Nanobody design against a bacterial methyltransferase DNA binding domain protein

The target is a bacterial methylated-DNA-[protein]-cysteine S-methyltransferase DNA binding domain-containing protein.

Target sequence: MQPFTERVVAIIQSIPAGKVMTYGQIAAMAGSPRGARQVVRILHAMSGKYGLPWHRVVNAKGEIAIGNEGGELQRAFLQAEGVEAGAGGRIDLQLYQL

Starting nanobody, numbered sequentially along the chain: QLQLVESGGGLVQPGGSLRLSCEASGFTVSDDTTGWYRQAPGKQRELVAFIQNSGGTVYADSVKGRFTISRDNAKNTVYLQMNSLRPEDTAIYYCAKLQFGDSGGSLGFEFYWGKGTPVTVSS

The predicted pose of the binder on its target:
């Protein structure tokens, strides 16, 4: 595993229930502030194997997709942890971002 | 090749119980997010319960306290225990496995769906 990937995995694994982080925030903390798309790819490839809390990672606007079953599932997992999405599926980052 | 095979559906009286099973092949249920949606005639498919790779669970409000999702990793199987069944629980129950994708620079989601198992709650 490459060092950036190891740092991203560790950062994501550290996100506590009730909080979220953004792709860009994780990338910056892992040492590559422009690596947000790599964080998405790491989540895609490694969430299953490493048991990552993928539902706690959102984009810079706090958006989750509420128009399909997958986005509604992410919302449900967040809601079970006390993270409420507003109208349009937006998470209040001032309240929930770690 | 991914496959989800549901079983355990049937006809049951109100207040009764059923246990649905979803046997998976082509992936490991403990490494994935797997669960159940249902669709009643004339309605949209709705979330019932899911179990996350970490073991965390989520339930629809309408089934909370009555339904329990679990898994048996040795059998690569996800279960839905349905207690205190009501007529409004009548639906086709679909096992579903979450698949990650890319959605405009964000993590995207799709599902692999089973064929469904019908559940009828009627006197």
């Amino acid at each position: 595993m490459q060092p950036f990937t190891e740092r991203v995995v560790a950062i994501i694994q550290s996100i506590p229930a009730g909080k979220v982080m953004t792709y860009g925030q994780i990338a910056a903390m892992a040492g590559s502030p422009r690596g947000a798309r790599q964080v998405v790819r790491i989540l895609h490839a490694m969430s299953g194997k490493y048991g990552l809390p993928w539902h706690r990672v959102v984009n810079a606007k706090g958006e989750i997709a509420i128009g399909n079953e997958g986005g509604e599932l992410q919302r449900a997992f967040l809601q079970a942890e006390g993270v409420e999405a507003g109208a349009g599926g937006r998470i209040d980052l001032q309240l929930y971002q770690l | 090749q991914l496959q989800l095979v549901e079983s355990g559906g049937g006809l049951v009286q109100p207040g009764g119980s059923l246990r649905l099973s979803c046997e998976a092949s082509g992936f490991t249920v403990s490494d994935d997010t797997t669960g159940w949606y249902r669709q009643a005639p004339g309605k949209q498919r709705e979330l019932v319960a899911f179990i996350q790779n970490s073991g965390g669970t989520v339930y629809a409000d309408s089934v909370k306290g009555r339904f329990t999702i679990s898994r048996d990793n040795a059998k690569n199987t996800v279960y839905l225990q349905m207690n205190s069944l009501r007529p409004e629980d009548t639906a086709i129950y679909y096992c579903a496995k979450l698949q990650f994708g890319d959605s405009g620079g964000s993590l995207g989601f799709e599902f692999y769906w089973g064929k469904g198992t019908p559940v009828t709650v009627s006197s």

All structures and binding outcomes here are computed predictions, with no measured affinities behind them.

1. The first candidate changes D to I at position 31, F to M at 100, G to D at 105 and F to L at 109. Predicted binding is about the same. In CDR3, M100 keeps the phenylalanine's contacts with target H44, S47 and W54, suggesting that a flexible nonpolar chain can replace the ring. Binder L109 trades target Q74 for A65. The starting design remains the current lead.

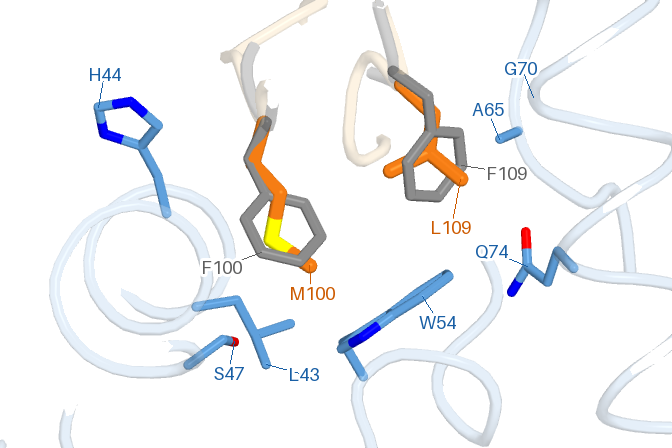
F to M at 100 and F to L at 109 near target H44, W54 and Q74, with old side chains gray, new ones orange and target residues blue. Throughout, dashed lines are the polar contacts of just the one model drawn; the text follows the consensus of the predictions, so the two can differ.

2. Changing S to N at position 54, L to I at 98, F to L at 100 and G to A at 105 weakens predicted binding. Binder L100 no longer reaches target S47, and binder L107 loses target H44. The reduced packing may outweigh a new salt bridge from binder D102 to target R41.

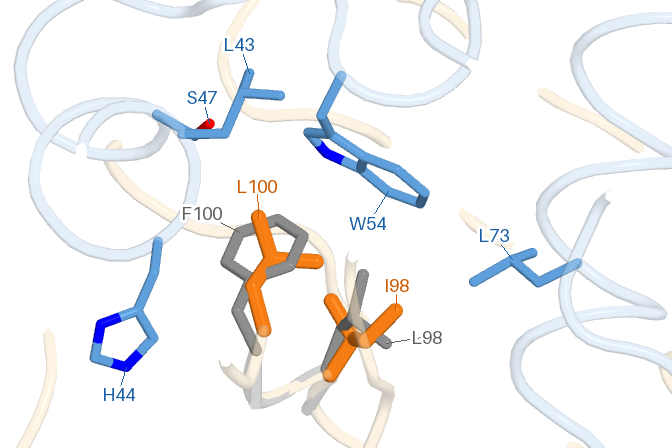
F to L at 100 and L to I at 98, with target H44, S47 and W54.

3. With T to V at position 57, F to M at 100, S to Y at 106 and F to Q at 111, the modelled interface deteriorates sharply. The CDR3 ring of F111 lies against target E69, G70 and L73, a helical surface that polar glutamine only grazes. Binder Y106 moves from target Y23 to N59, and M100 lacks the backbone hydrogen bond to target H44, so several losses may contribute.

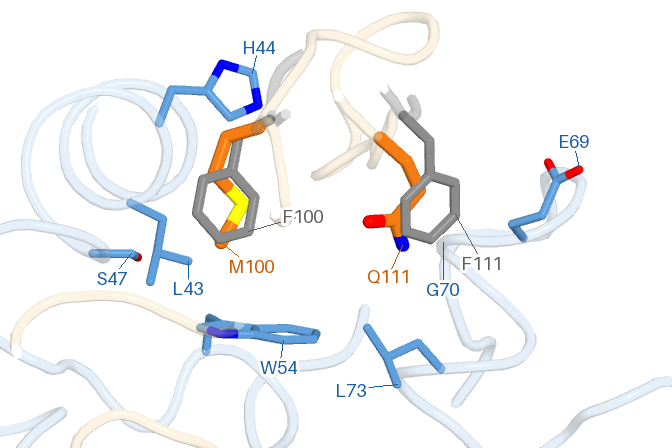
F to M at 100 and F to Q at 111, with target H44, W54, E69 and L73.

4. This candidate carries F to V at position 50, F to L at 100 and G to T at 105. Predicted binding is weaker. In CDR2, V50 still meets target L73 and F77. Binder L100 keeps its backbone hydrogen bond but stops packing against target H44 and S47, again suggesting that leucine fills this site poorly.

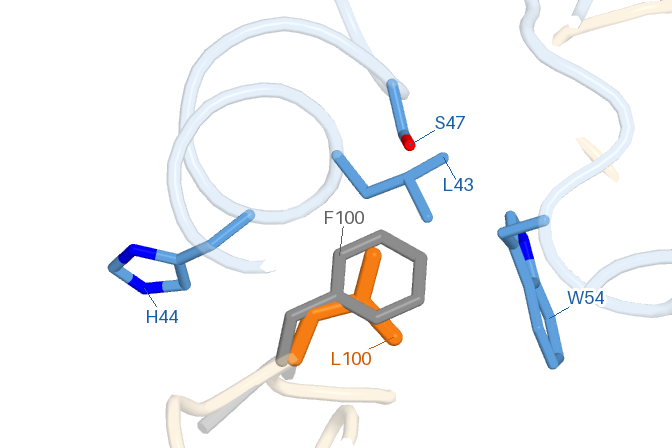
F to L at 100 beside target H44, S47 and W54.

5. After D to Y at position 102, L to Y at 107 and F to V at 111, the modelled interface deteriorates. Binder L107 nestles among target Y23, L43 and H44 and hydrogen bonds to Y23 through its backbone. The bulkier tyrosine exchanges all this for contact with target V40, while the small V111 retains only target E69.

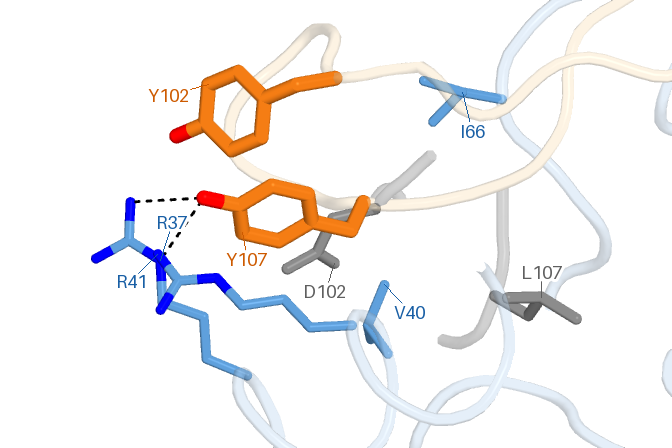
L to Y at 107 and D to Y at 102 near target R37, V40 and R41, with the old binder laid onto the new pose.

6. The changes are L to R at position 98, F to Y at 100, G to L at 101 and F to I at 109, and predicted binding weakens. Binder Y100 loses target S47, W54 and the hydrogen bond to H44, perhaps because its added hydroxyl fits poorly. Binder I109 also gives up target Q74.

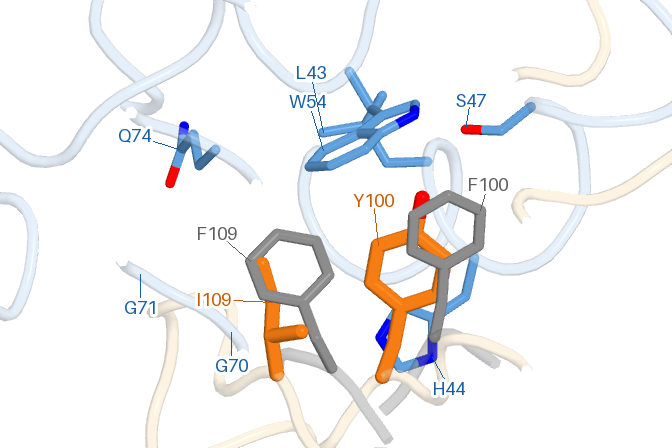
F to Y at 100 and F to I at 109, with target H44, W54 and Q74.

7. Combining D to Q at position 31, L to M at 107, F to S at 109 and F to H at 111 makes predicted binding much weaker. Binder S109 cannot cover target W54 as the ring does, and H111 holds only target E69. Hydrogen bonds to target Y23, H44 and S47 also disappear.

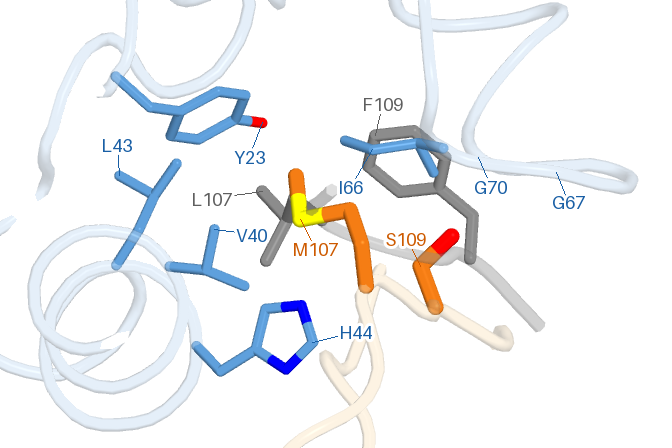
L to M at 107 and F to S at 109, with target Y23, H44 and G70.

8. Next come L to F at position 98 and L to M at 107. The modelled interface deteriorates. Binder F98 still rests on target W54, but M107 loses target L43, H44 and the hydrogen bond to Y23. Leucine's branched shape may matter at 107, beyond its being nonpolar.

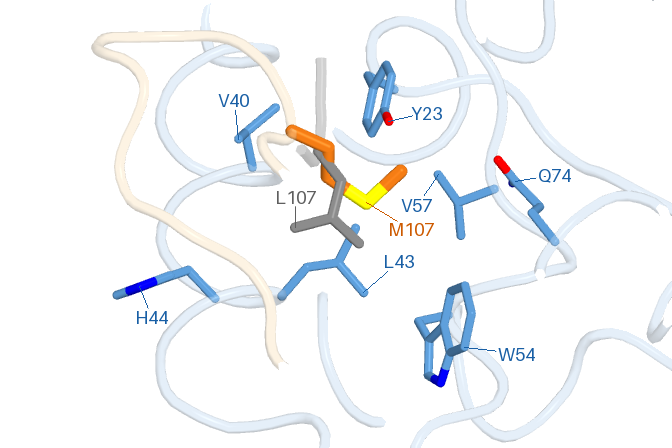
L to M at 107 among target Y23, L43 and H44.

9. With D to L at position 31, T to L at 33, F to Y at 50 and F to L at 111, predicted binding is weaker. Binder Y50 preserves the old contacts, whereas L33 in CDR1 loses target F77. Binder L111 misses target G70 and L73, possibly because it lacks the ring's reach and flat face.

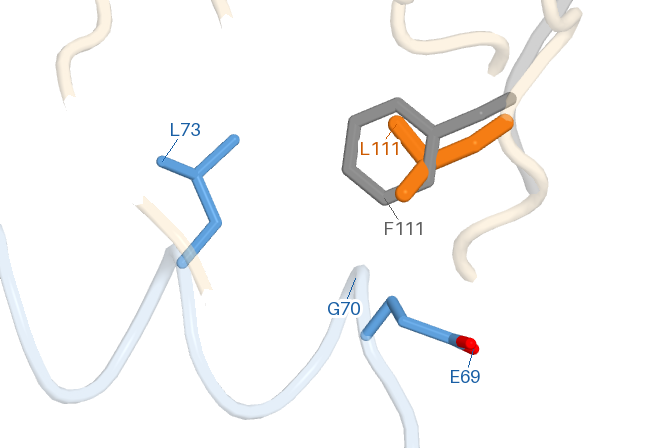
F to L at 111 beside target E69, G70 and L73.

10. Changing Q to I at position 52 and G to S at 101 gives weaker predicted binding. In CDR2, I52 still touches target F77 but has no polar group to replace glutamine's hydrogen bond to target H55. That is a plausible cause, since binder position 101 only brushes the target either way.

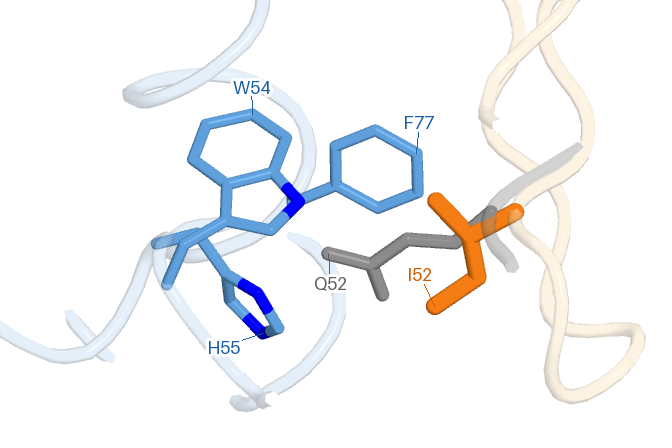
Q to I at 52, with target W54, H55 and F77.

11. This candidate has V to K at position 58, L to V at 98, F to Q at 100 and F to S at 111. Predicted binding is far weaker. No reliable pose emerges, so the new contacts are unknown. All the replaced residues supply nonpolar packing in the current lead, and making them smaller or polar together probably removes too much.

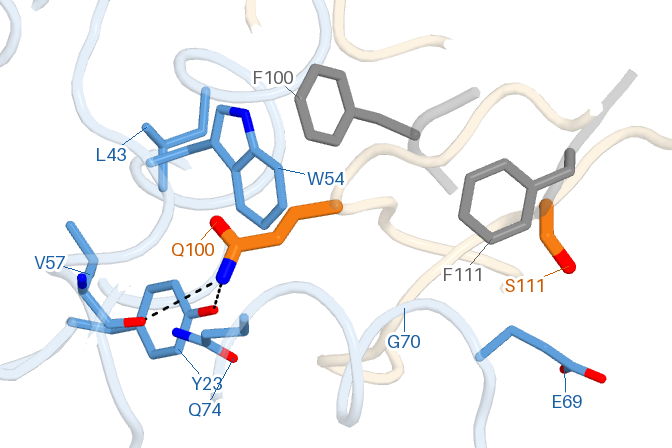
F to Q at 100 and F to S at 111, with target Y23, W54 and E69.

12. With N to S at position 53, T to I at 57, G to D at 105 and F to Y at 109, the modelled interface improves greatly. Binder Y109 keeps the ring's packing on target W54, G70 and Q74 and adds a hydrogen bond to Q74. Binder S53 bonds to the backbone of target G48 in place of S47, while I57 and D105 remain peripheral. No single change can take the credit, and all four carry forward in the current lead.

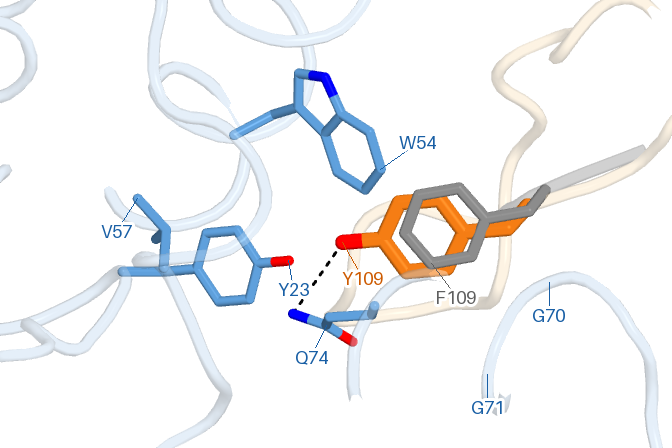
F to Y at 109 among target W54, G70 and Q74.

13. Adding G to I at position 56 and F to M at 100 makes predicted binding stronger. In CDR2, I56 lays a nonpolar side chain against target F77, which glycine scarcely contacts, and M100 preserves the existing interactions. Binder Y109 loses its hydrogen bond to target Q74, so that bond appears dispensable. Both changes join the current lead.

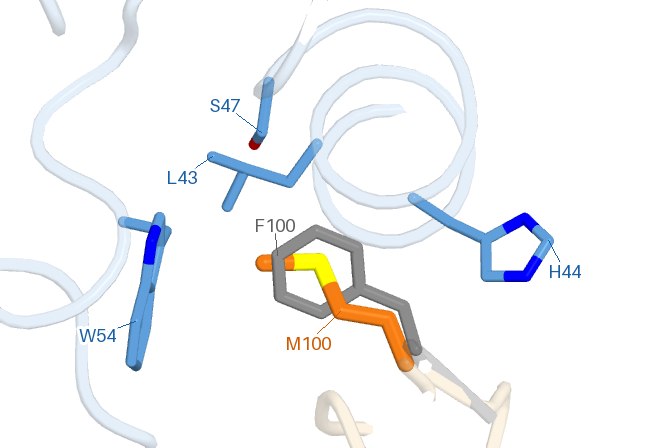
F to M at 100 beside target H44, S47 and W54.

14. The changes are S to E at position 53 and S to T at 106. The modelled interface deteriorates markedly. Binder E53 swaps the hydrogen bond to the target G48 backbone for one to W54, and T106 gains one to target Y23. Placing a charge against this surface may be costly, but the contacts do not explain so large a decline.

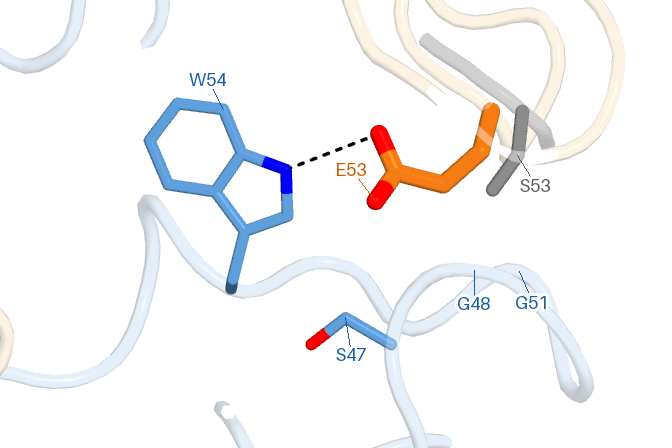
S to E at 53, with target S47, G48 and W54.

15. After I to E at position 56, D to P at 102 and D to G at 105, predicted binding is much weaker. Binder E56 forms a salt bridge with target R56 but also sits near target E81, where repulsion may offset it. Binder P102 and G105 make no lasting contact, and M100 loses its backbone hydrogen bond to target H44.

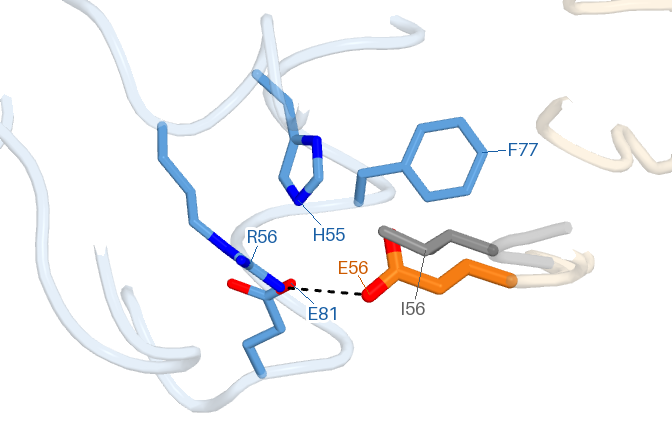
I to E at 56 near target R56, F77 and E81.

16. This candidate changes G to T at position 101, D to P at 102 and E to S at 110. The modelled interface improves. Binder P102 packs against target V40 and H44, where aspartate meets only V40. T101 and S110 have no stable target contacts. Proline makes none in candidate 15 either, so its fit probably depends on the surrounding loop. All three changes enter the current lead.

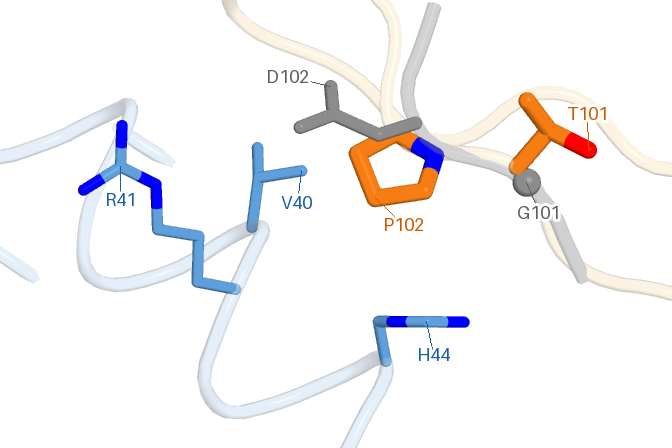
D to P at 102 and G to T at 101, with target V40, R41 and H44.

17. Combining V to F at position 58, M to Y at 100, L to K at 107 and F to K at 111 leaves predicted binding far weaker. The pose shifts, binder K107 disengages, and framework Y37 loses its hydrogen bond to the target E69 backbone. A salt bridge from binder K111 to E69 apparently cannot make up for the lost packing.

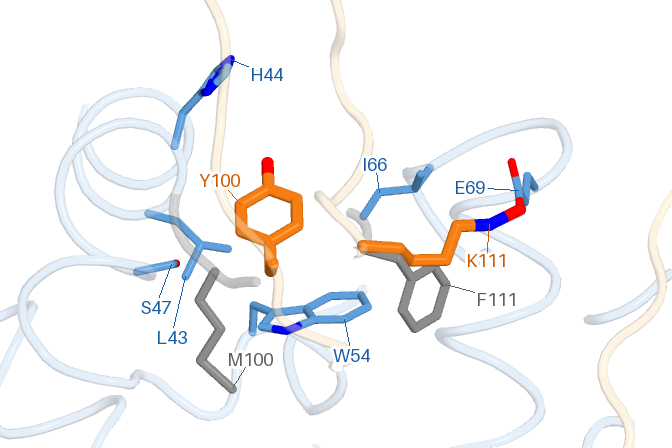
M to Y at 100 and F to K at 111 near target W54, I66 and E69, with the old binder laid onto the new pose.

18. With D to T at position 31, I to T at 57 and F to M at 111, predicted binding is essentially unchanged. Binder M111 loses target G70 but, unlike the other replacements there, still packs against L73, which may explain the tolerance. Binder positions 31 and 57 keep their contacts. The current lead stays as it is.

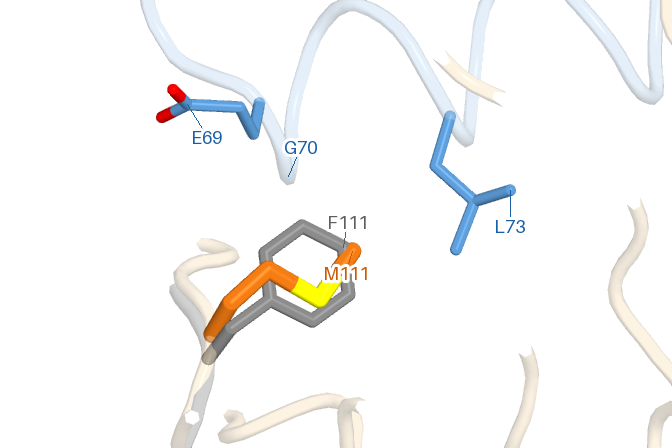
F to M at 111 beside target E69, G70 and L73.

Candidate 16 is the best design overall, combining the changes from candidates 12, 13 and 16. Its interface is confidently modelled, and its predicted binding is far stronger than that of the starting nanobody.

Final sequence: QLQLVESGGGLVQPGGSLRLSCEASGFTVSDDTTGWYRQAPGKQRELVAFIQSSGIIVYADSVKGRFTISRDNAKNTVYLQMNSLRPEDTAIYYCAKLQMTPSGDSLGYSFYWGKGTPVTVSS

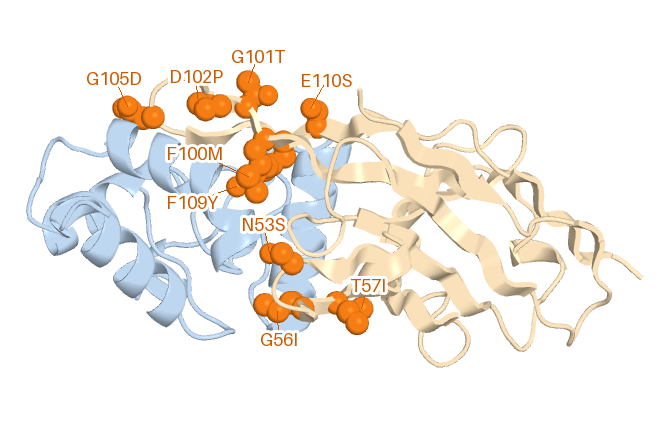
The final complex, with the target pale blue, the binder pale orange and side chains that differ from the start as orange spheres.

The predictions favor a closely fitted, largely nonpolar CDR3 around target W54 and H44: leucine at 98, methionine or phenylalanine at 100, leucine at 107 and tyrosine at 109, with proline at 102 in a suitable loop. Binder position 111 does best with phenylalanine or methionine reaching target L73. In CDR2, the models favor F50, I56 and V58 around target F77, alongside neutral polar Q52 and S53 for hydrogen bonds to target H55 and the S47 and G48 backbone. Framework Y37, R45 and W113 hold target E69, though these positions are untested.

The predictions disfavor small or polar replacements at the main packing sites, leucine or tyrosine at binder position 100, and glutamate at 53 or 56, although each of these is tested only alongside other changes. They also argue against giving up fitted packing or backbone hydrogen bonds to gain a salt bridge.